Client: What surface does this nanobody cover on BPP0168, a UPF0250 protein from Burkholderiales?

Target sequence: MHNIPPEESLIEYPSDFPIKVMGKQHPEFAQTLTEVVLQFDPAFDPASVEMRPSKGGNYMGLTFTVRATSREQLDSLYRALHGHPMVSIVL

Starting nanobody: EVQLVESGGGLVQPGGSLTLSCAASGFAVGKLGMAWYRQAPGKKRELVAYIFTDGRTHYMKSVKGRFTISRDNAKNSVYLQMNSLRAEDTAVYYCAAFNWREFRAYWGQGTLVTVSS

Consultant: It covers the target helix bearing A30, Q31, E35 and L38, the loop from P42 to V49, and a strand patch of M51, P53 and M60. Numbering is sequential along each chain, not an antibody scheme. Structures and outcomes are computed, not measured: each effect reflects how a model rates the predicted interface.

Client: With the starting nanobody as the baseline, what does G33P do in CDR1?

Consultant: Binder G33 has no lasting contact with the target. Proline is expected to hurt, and the model cannot place this design reliably, so contacts offer no explanation.

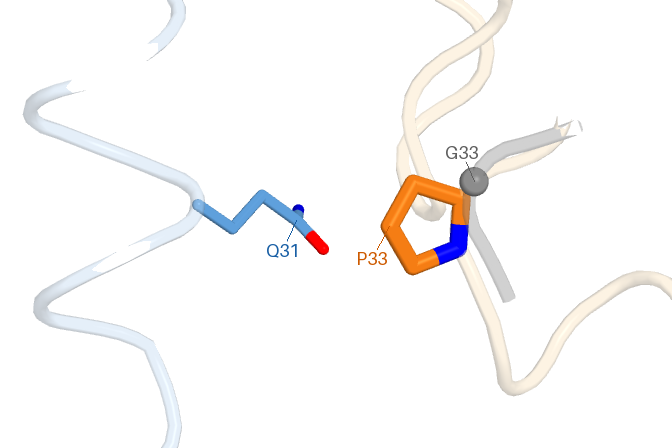
G33P beside target Q31, with the old side chain gray, the new one orange and target residues blue. Here and below, any dashes link polar atoms that lie close in one sampled model; the text counts only contacts that most of the models share.

Client: What about F98Y in CDR3?

Consultant: Binder F98 rests against target P46 and A47. Predicted affinity falls with tyrosine. No dependable arrangement emerges, but the added hydroxyl may suit this small nonpolar patch poorly.

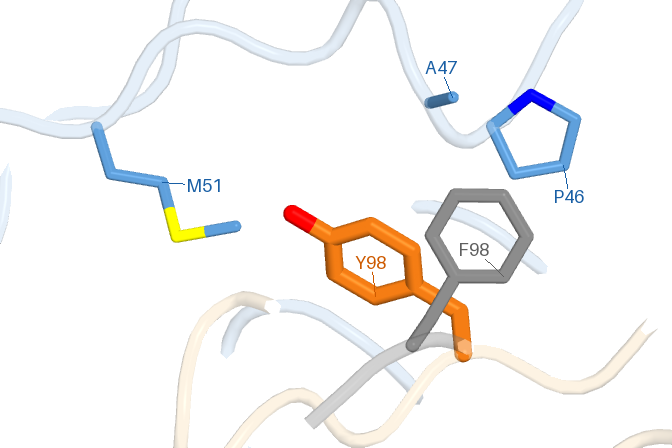
F98Y with target P46, A47 and M51.

Client: And R56K in CDR2?

Consultant: Binder R56 lies against target E35 and forms a salt bridge with it. The prediction is essentially unchanged. Lysine keeps the bridge, suggesting that either positive side chain serves. The baseline retains arginine.

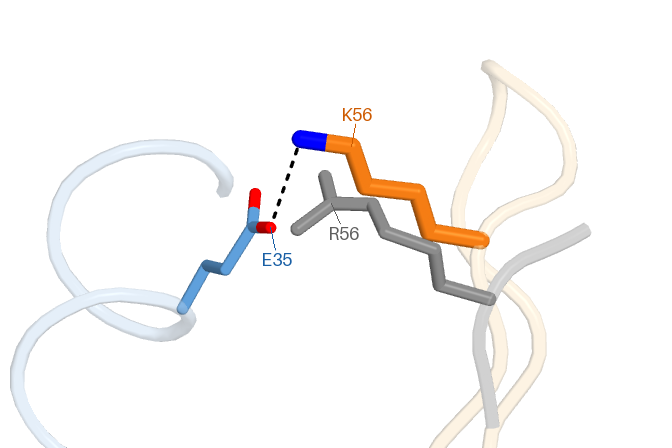
R56K with target E35.

Client: How does F103I fare?

Consultant: Binder F103, in CDR3, covers target M51, P53 and M60. The substitution brings a predicted loss and is dropped. The design's placement is uncertain, which leaves the cause open.

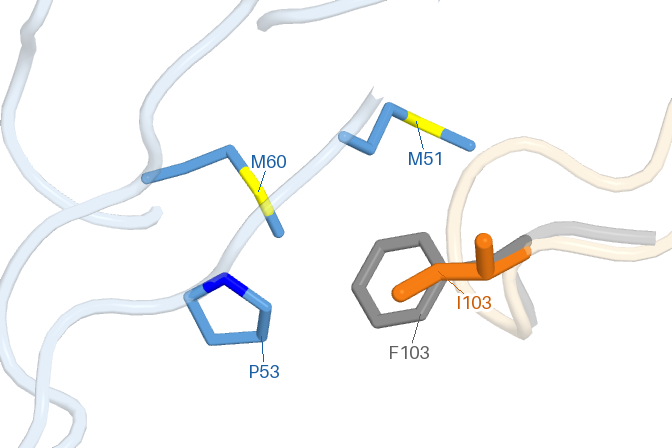
F103I with target M51, P53 and M60.

Client: What if G33P, F98I and W100Y come together?

Consultant: Binder G33 has no regular partner, F98 meets target P46 and A47, and binder W100 spans target A30, Q31, P46, V49 and M51. The combination is expected to help, and it becomes the baseline.

Binder P33 now touches target Q31, as does the backbone of binder T53 through a hydrogen bond. Binder I98 keeps the contacts of the phenylalanine. Binder Y100 sits against target A30, Q31, V49 and M51, with hydrogen bonds to T34 and the P46 backbone. The smaller CDR3 side chains may fit better together, though this design cannot apportion credit. Proline alone is unfavorable, so its effect seems to depend on its neighbors.

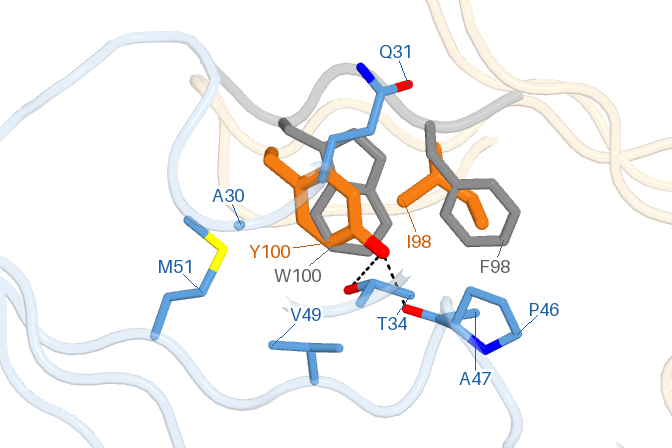
W100Y and F98I with target A30, Q31, T34, P46, A47, V49 and M51.

Client: From there, what happens with R56K, Y100W and F103L?

Consultant: Binder R56 pairs with target E35, while binder Y100 lies between helix and strand and F103 covers the strand patch. Predicted affinity falls sharply, so the baseline stands. Without a reliable model of the complex, this design alone cannot show which substitution is responsible.

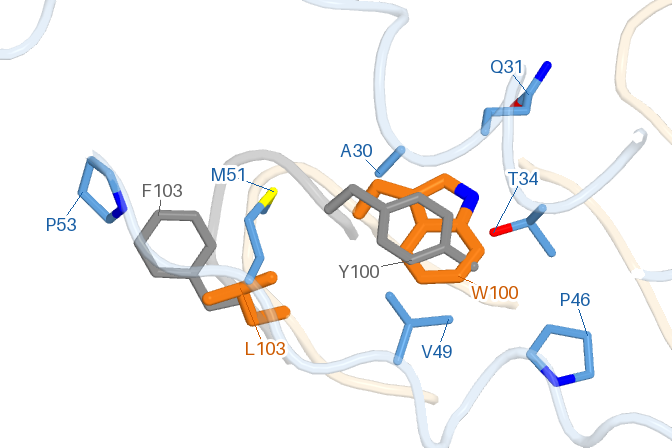
Y100W and F103L with target A30, Q31, T34, P46, V49, M51 and P53.

Client: What does R56K alone do on this baseline?

Consultant: The arginine again has a salt bridge to target E35, and predicted affinity holds steady with lysine. That bridge persists, and another appears between binder R45 and target D45 without evident benefit. R56 stays in the binder.

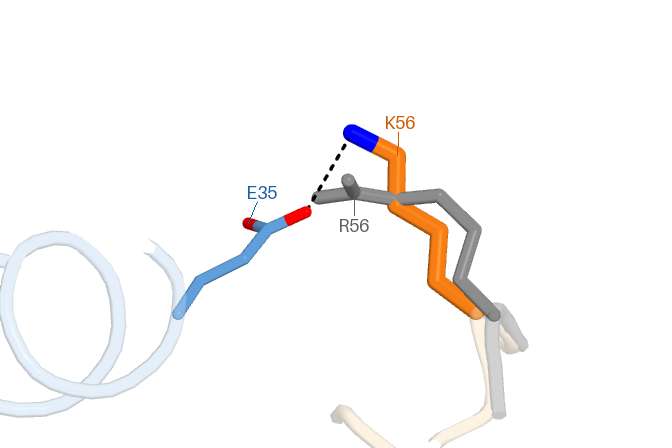
R56K beside target E35.

Client: And Y100W alone?

Consultant: Binder Y100 contacts target A30, Q31, V49 and M51 and hydrogen-bonds to T34 and the P46 backbone. Restoring tryptophan causes a large predicted loss, with no trustworthy placement. This substitution could therefore account for the previous design's result. The starting nanobody accommodates tryptophan, so its bulk may be a problem specifically alongside binder P33 and I98.

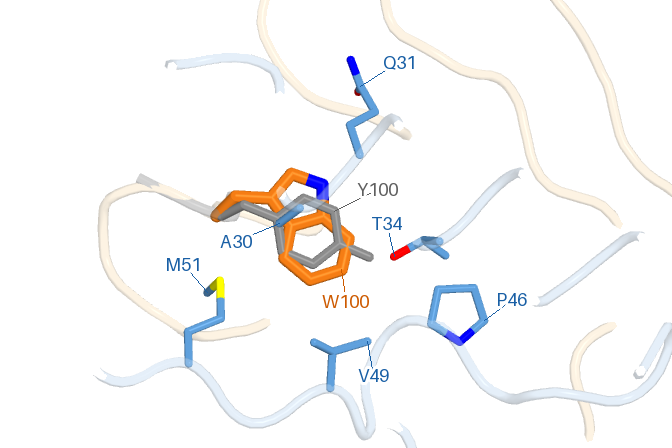
Y100W with target A30, Q31, T34, P46, V49 and M51.

Client: What about A105S, further along CDR3?

Consultant: Binder A105 only grazes target A47. Serine gives a predicted gain and joins the baseline. Its contact with A47 is just as marginal, so the interface does not explain the result; an effect on the shape of CDR3 is one possibility.

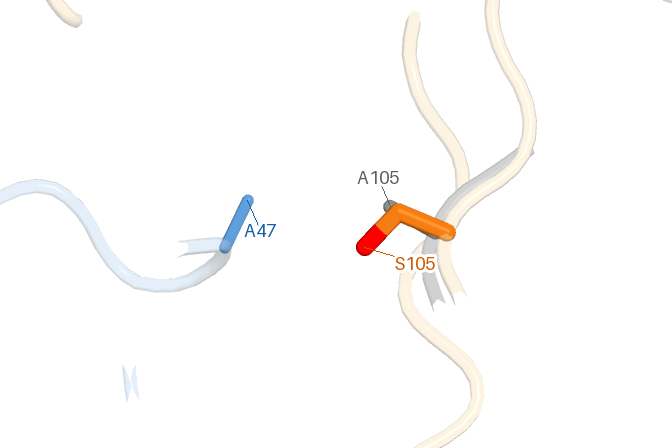
A105S with target A47.

Client: How does Y100F compare with that baseline?

Consultant: Binder Y100 has its ring between helix and strand, and its hydrogen bonds reach target T34 and P46. Removing the hydroxyl makes little predicted difference. Phenylalanine keeps the contacts with target A30, Q31, V49 and M51, while both hydrogen bonds go, along with the bond from the binder T53 backbone to target Q31. Ring fit seems to matter more than these bonds. The baseline keeps tyrosine.

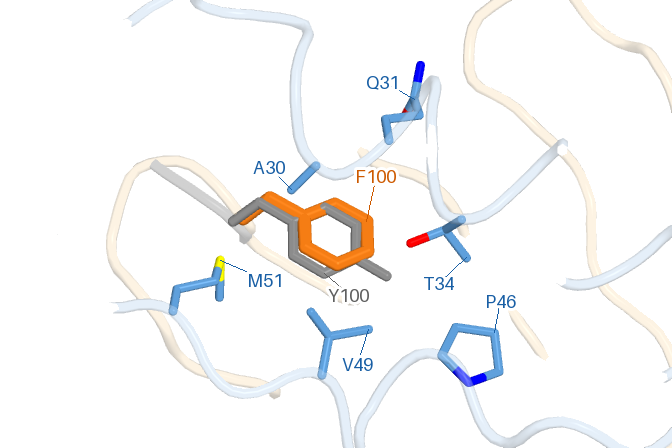
Y100F with target A30, Q31, T34, P46, V49 and M51.

Client: And Y100K?

Consultant: The tyrosine occupies that same largely nonpolar site, by target A30, V49 and M51. Lysine is expected to hurt badly, and the model finds no convincing arrangement. A flexible, charged side chain probably cannot replace the ring's packing and is costly to bury.

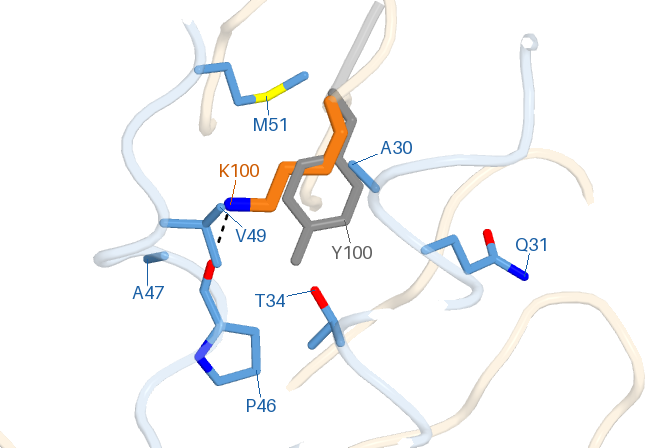
Y100K with target A30, Q31, T34, P46, A47, V49 and M51.

Client: What does P33S do?

Consultant: Binder P33 leans on target Q31. With serine, predicted affinity falls, so proline stays. Serine makes its own hydrogen bond to Q31, but the one from the binder T53 backbone disappears. That bond also vanishes harmlessly with Y100F, so losing proline's packing or rigidity is the likelier cause.

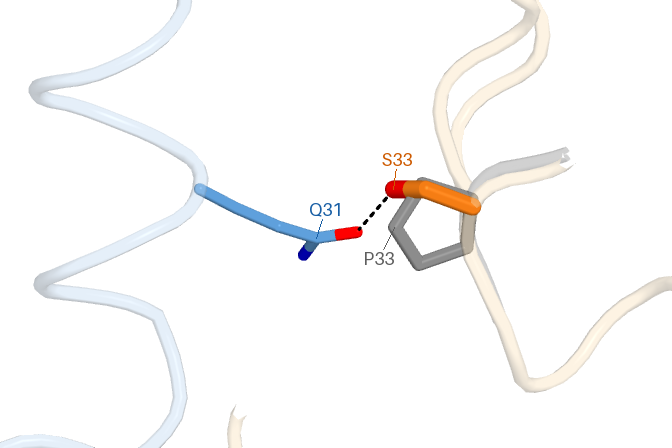
P33S with target Q31.

Client: What about F52Y in CDR2?

Consultant: Binder F52 lies against target Q31 and E35. The design comes out about level in predicted affinity and is not carried forward. Tyrosine keeps the E35 contact, while target Q31 loses both the ring and its bond to the binder T53 backbone. This part of the interface appears to tolerate some rearrangement.

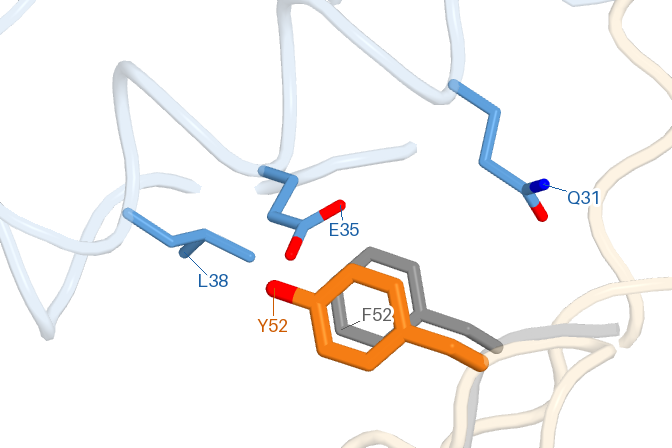
F52Y with target Q31, E35 and L38.

Client: What comes of combining Y100F, R101G and F103G?

Consultant: In the baseline, binder Y100 fills its site between helix and strand, R101 forms a salt bridge with target E28, and binder F103 covers target M51, P53 and M60. There is no clear predicted gain or loss, and the baseline stands. Binder F100 retains the ring contacts, but neither glycine keeps a steady hold on the target. The two deleted side chains seem dispensable in this setting.

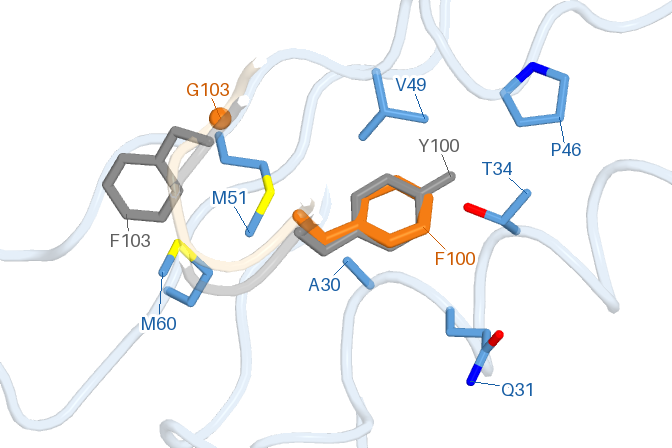
Y100F and F103G with target A30, Q31, T34, P46, V49, M51 and M60.

Client: And F103A by itself?

Consultant: Binder F103 again starts on target M51, P53 and M60. Predicted affinity hardly moves, though alanine merely brushes M51. This suggests that covering the strand patch adds little here. The earlier loss with isoleucine may reflect its branched shape or the different baseline. Phenylalanine is retained.

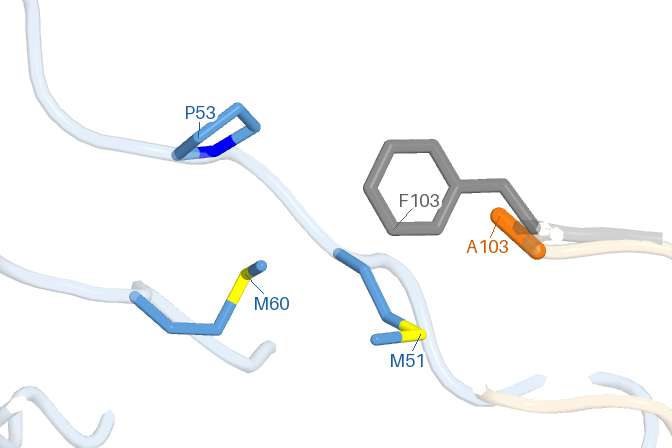
F103A with target M51, P53 and M60.

Client: What does D54S do in CDR2?

Consultant: Binder D54 makes no consistent contact with the target. Predicted affinity rises, and this design becomes the baseline. Serine has no steady partner either, so contacts do not explain it. Removing a negative charge might ease longer-range repulsion from the helix carrying target E28 and E35, but that is conjecture.

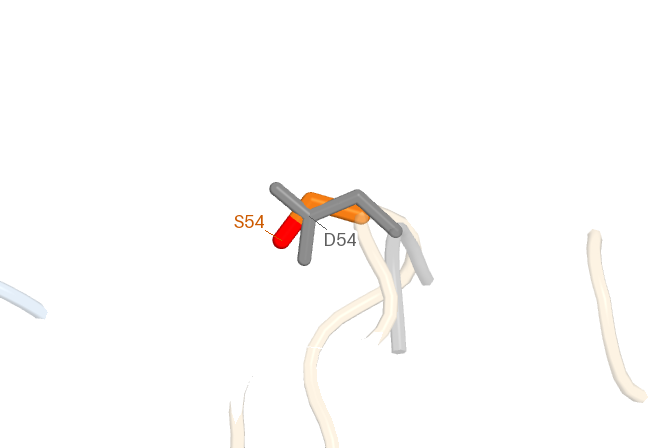
D54S, with no target residue close enough to be drawn.

Client: Which design comes out best overall?

Consultant: The one carrying G33P, D54S, F98I, W100Y and A105S. It shows a large predicted gain over the start, and its interface is modelled with moderate confidence.

Final sequence: EVQLVESGGGLVQPGGSLTLSCAASGFAVGKLPMAWYRQAPGKKRELVAYIFTSGRTHYMKSVKGRFTISRDNAKNSVYLQMNSLRAEDTAVYYCAAINYREFRSYWGQGTLVTVSS

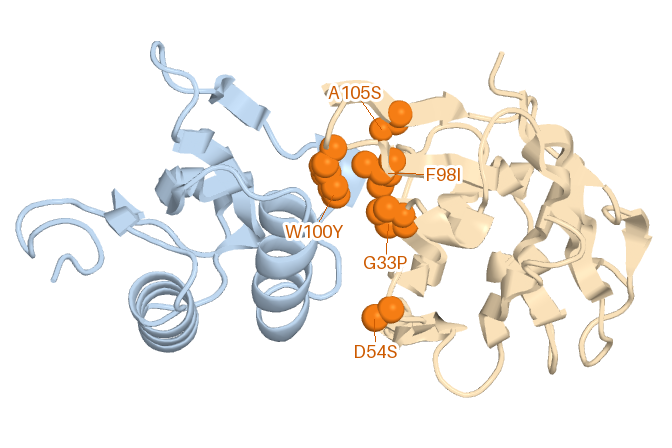
The whole final complex, with the target pale blue, the binder pale orange and side chains that differ from the start as orange spheres.

Client: So what does this target want from a binder?

Consultant: The predictions favor a single aromatic ring, tyrosine or phenylalanine, at binder position 100, against target A30, Q31, V49 and M51. They favor it together with proline at binder 33, on target Q31, and nonpolar isoleucine at binder 98, on target P46 and A47. Serines at binder 54 and 105 are also preferred, despite little or no direct contact.

Target E35 accepts either arginine or lysine at binder 56, and phenylalanine or tyrosine at binder 52. Binder Y37, L47, Y50 and H58 cover the target from L38 to A47, and binder T53 hydrogen-bonds to target Q31, though no substitution tests these. Binder 101 and 103 can be small once the rest is in place.

In that setting, the predictions argue against tryptophan or lysine at binder 100 and serine at 33. In the starting nanobody, they disfavor G33P, F98Y and F103I as single substitutions, so a side chain is best judged together with its neighbors.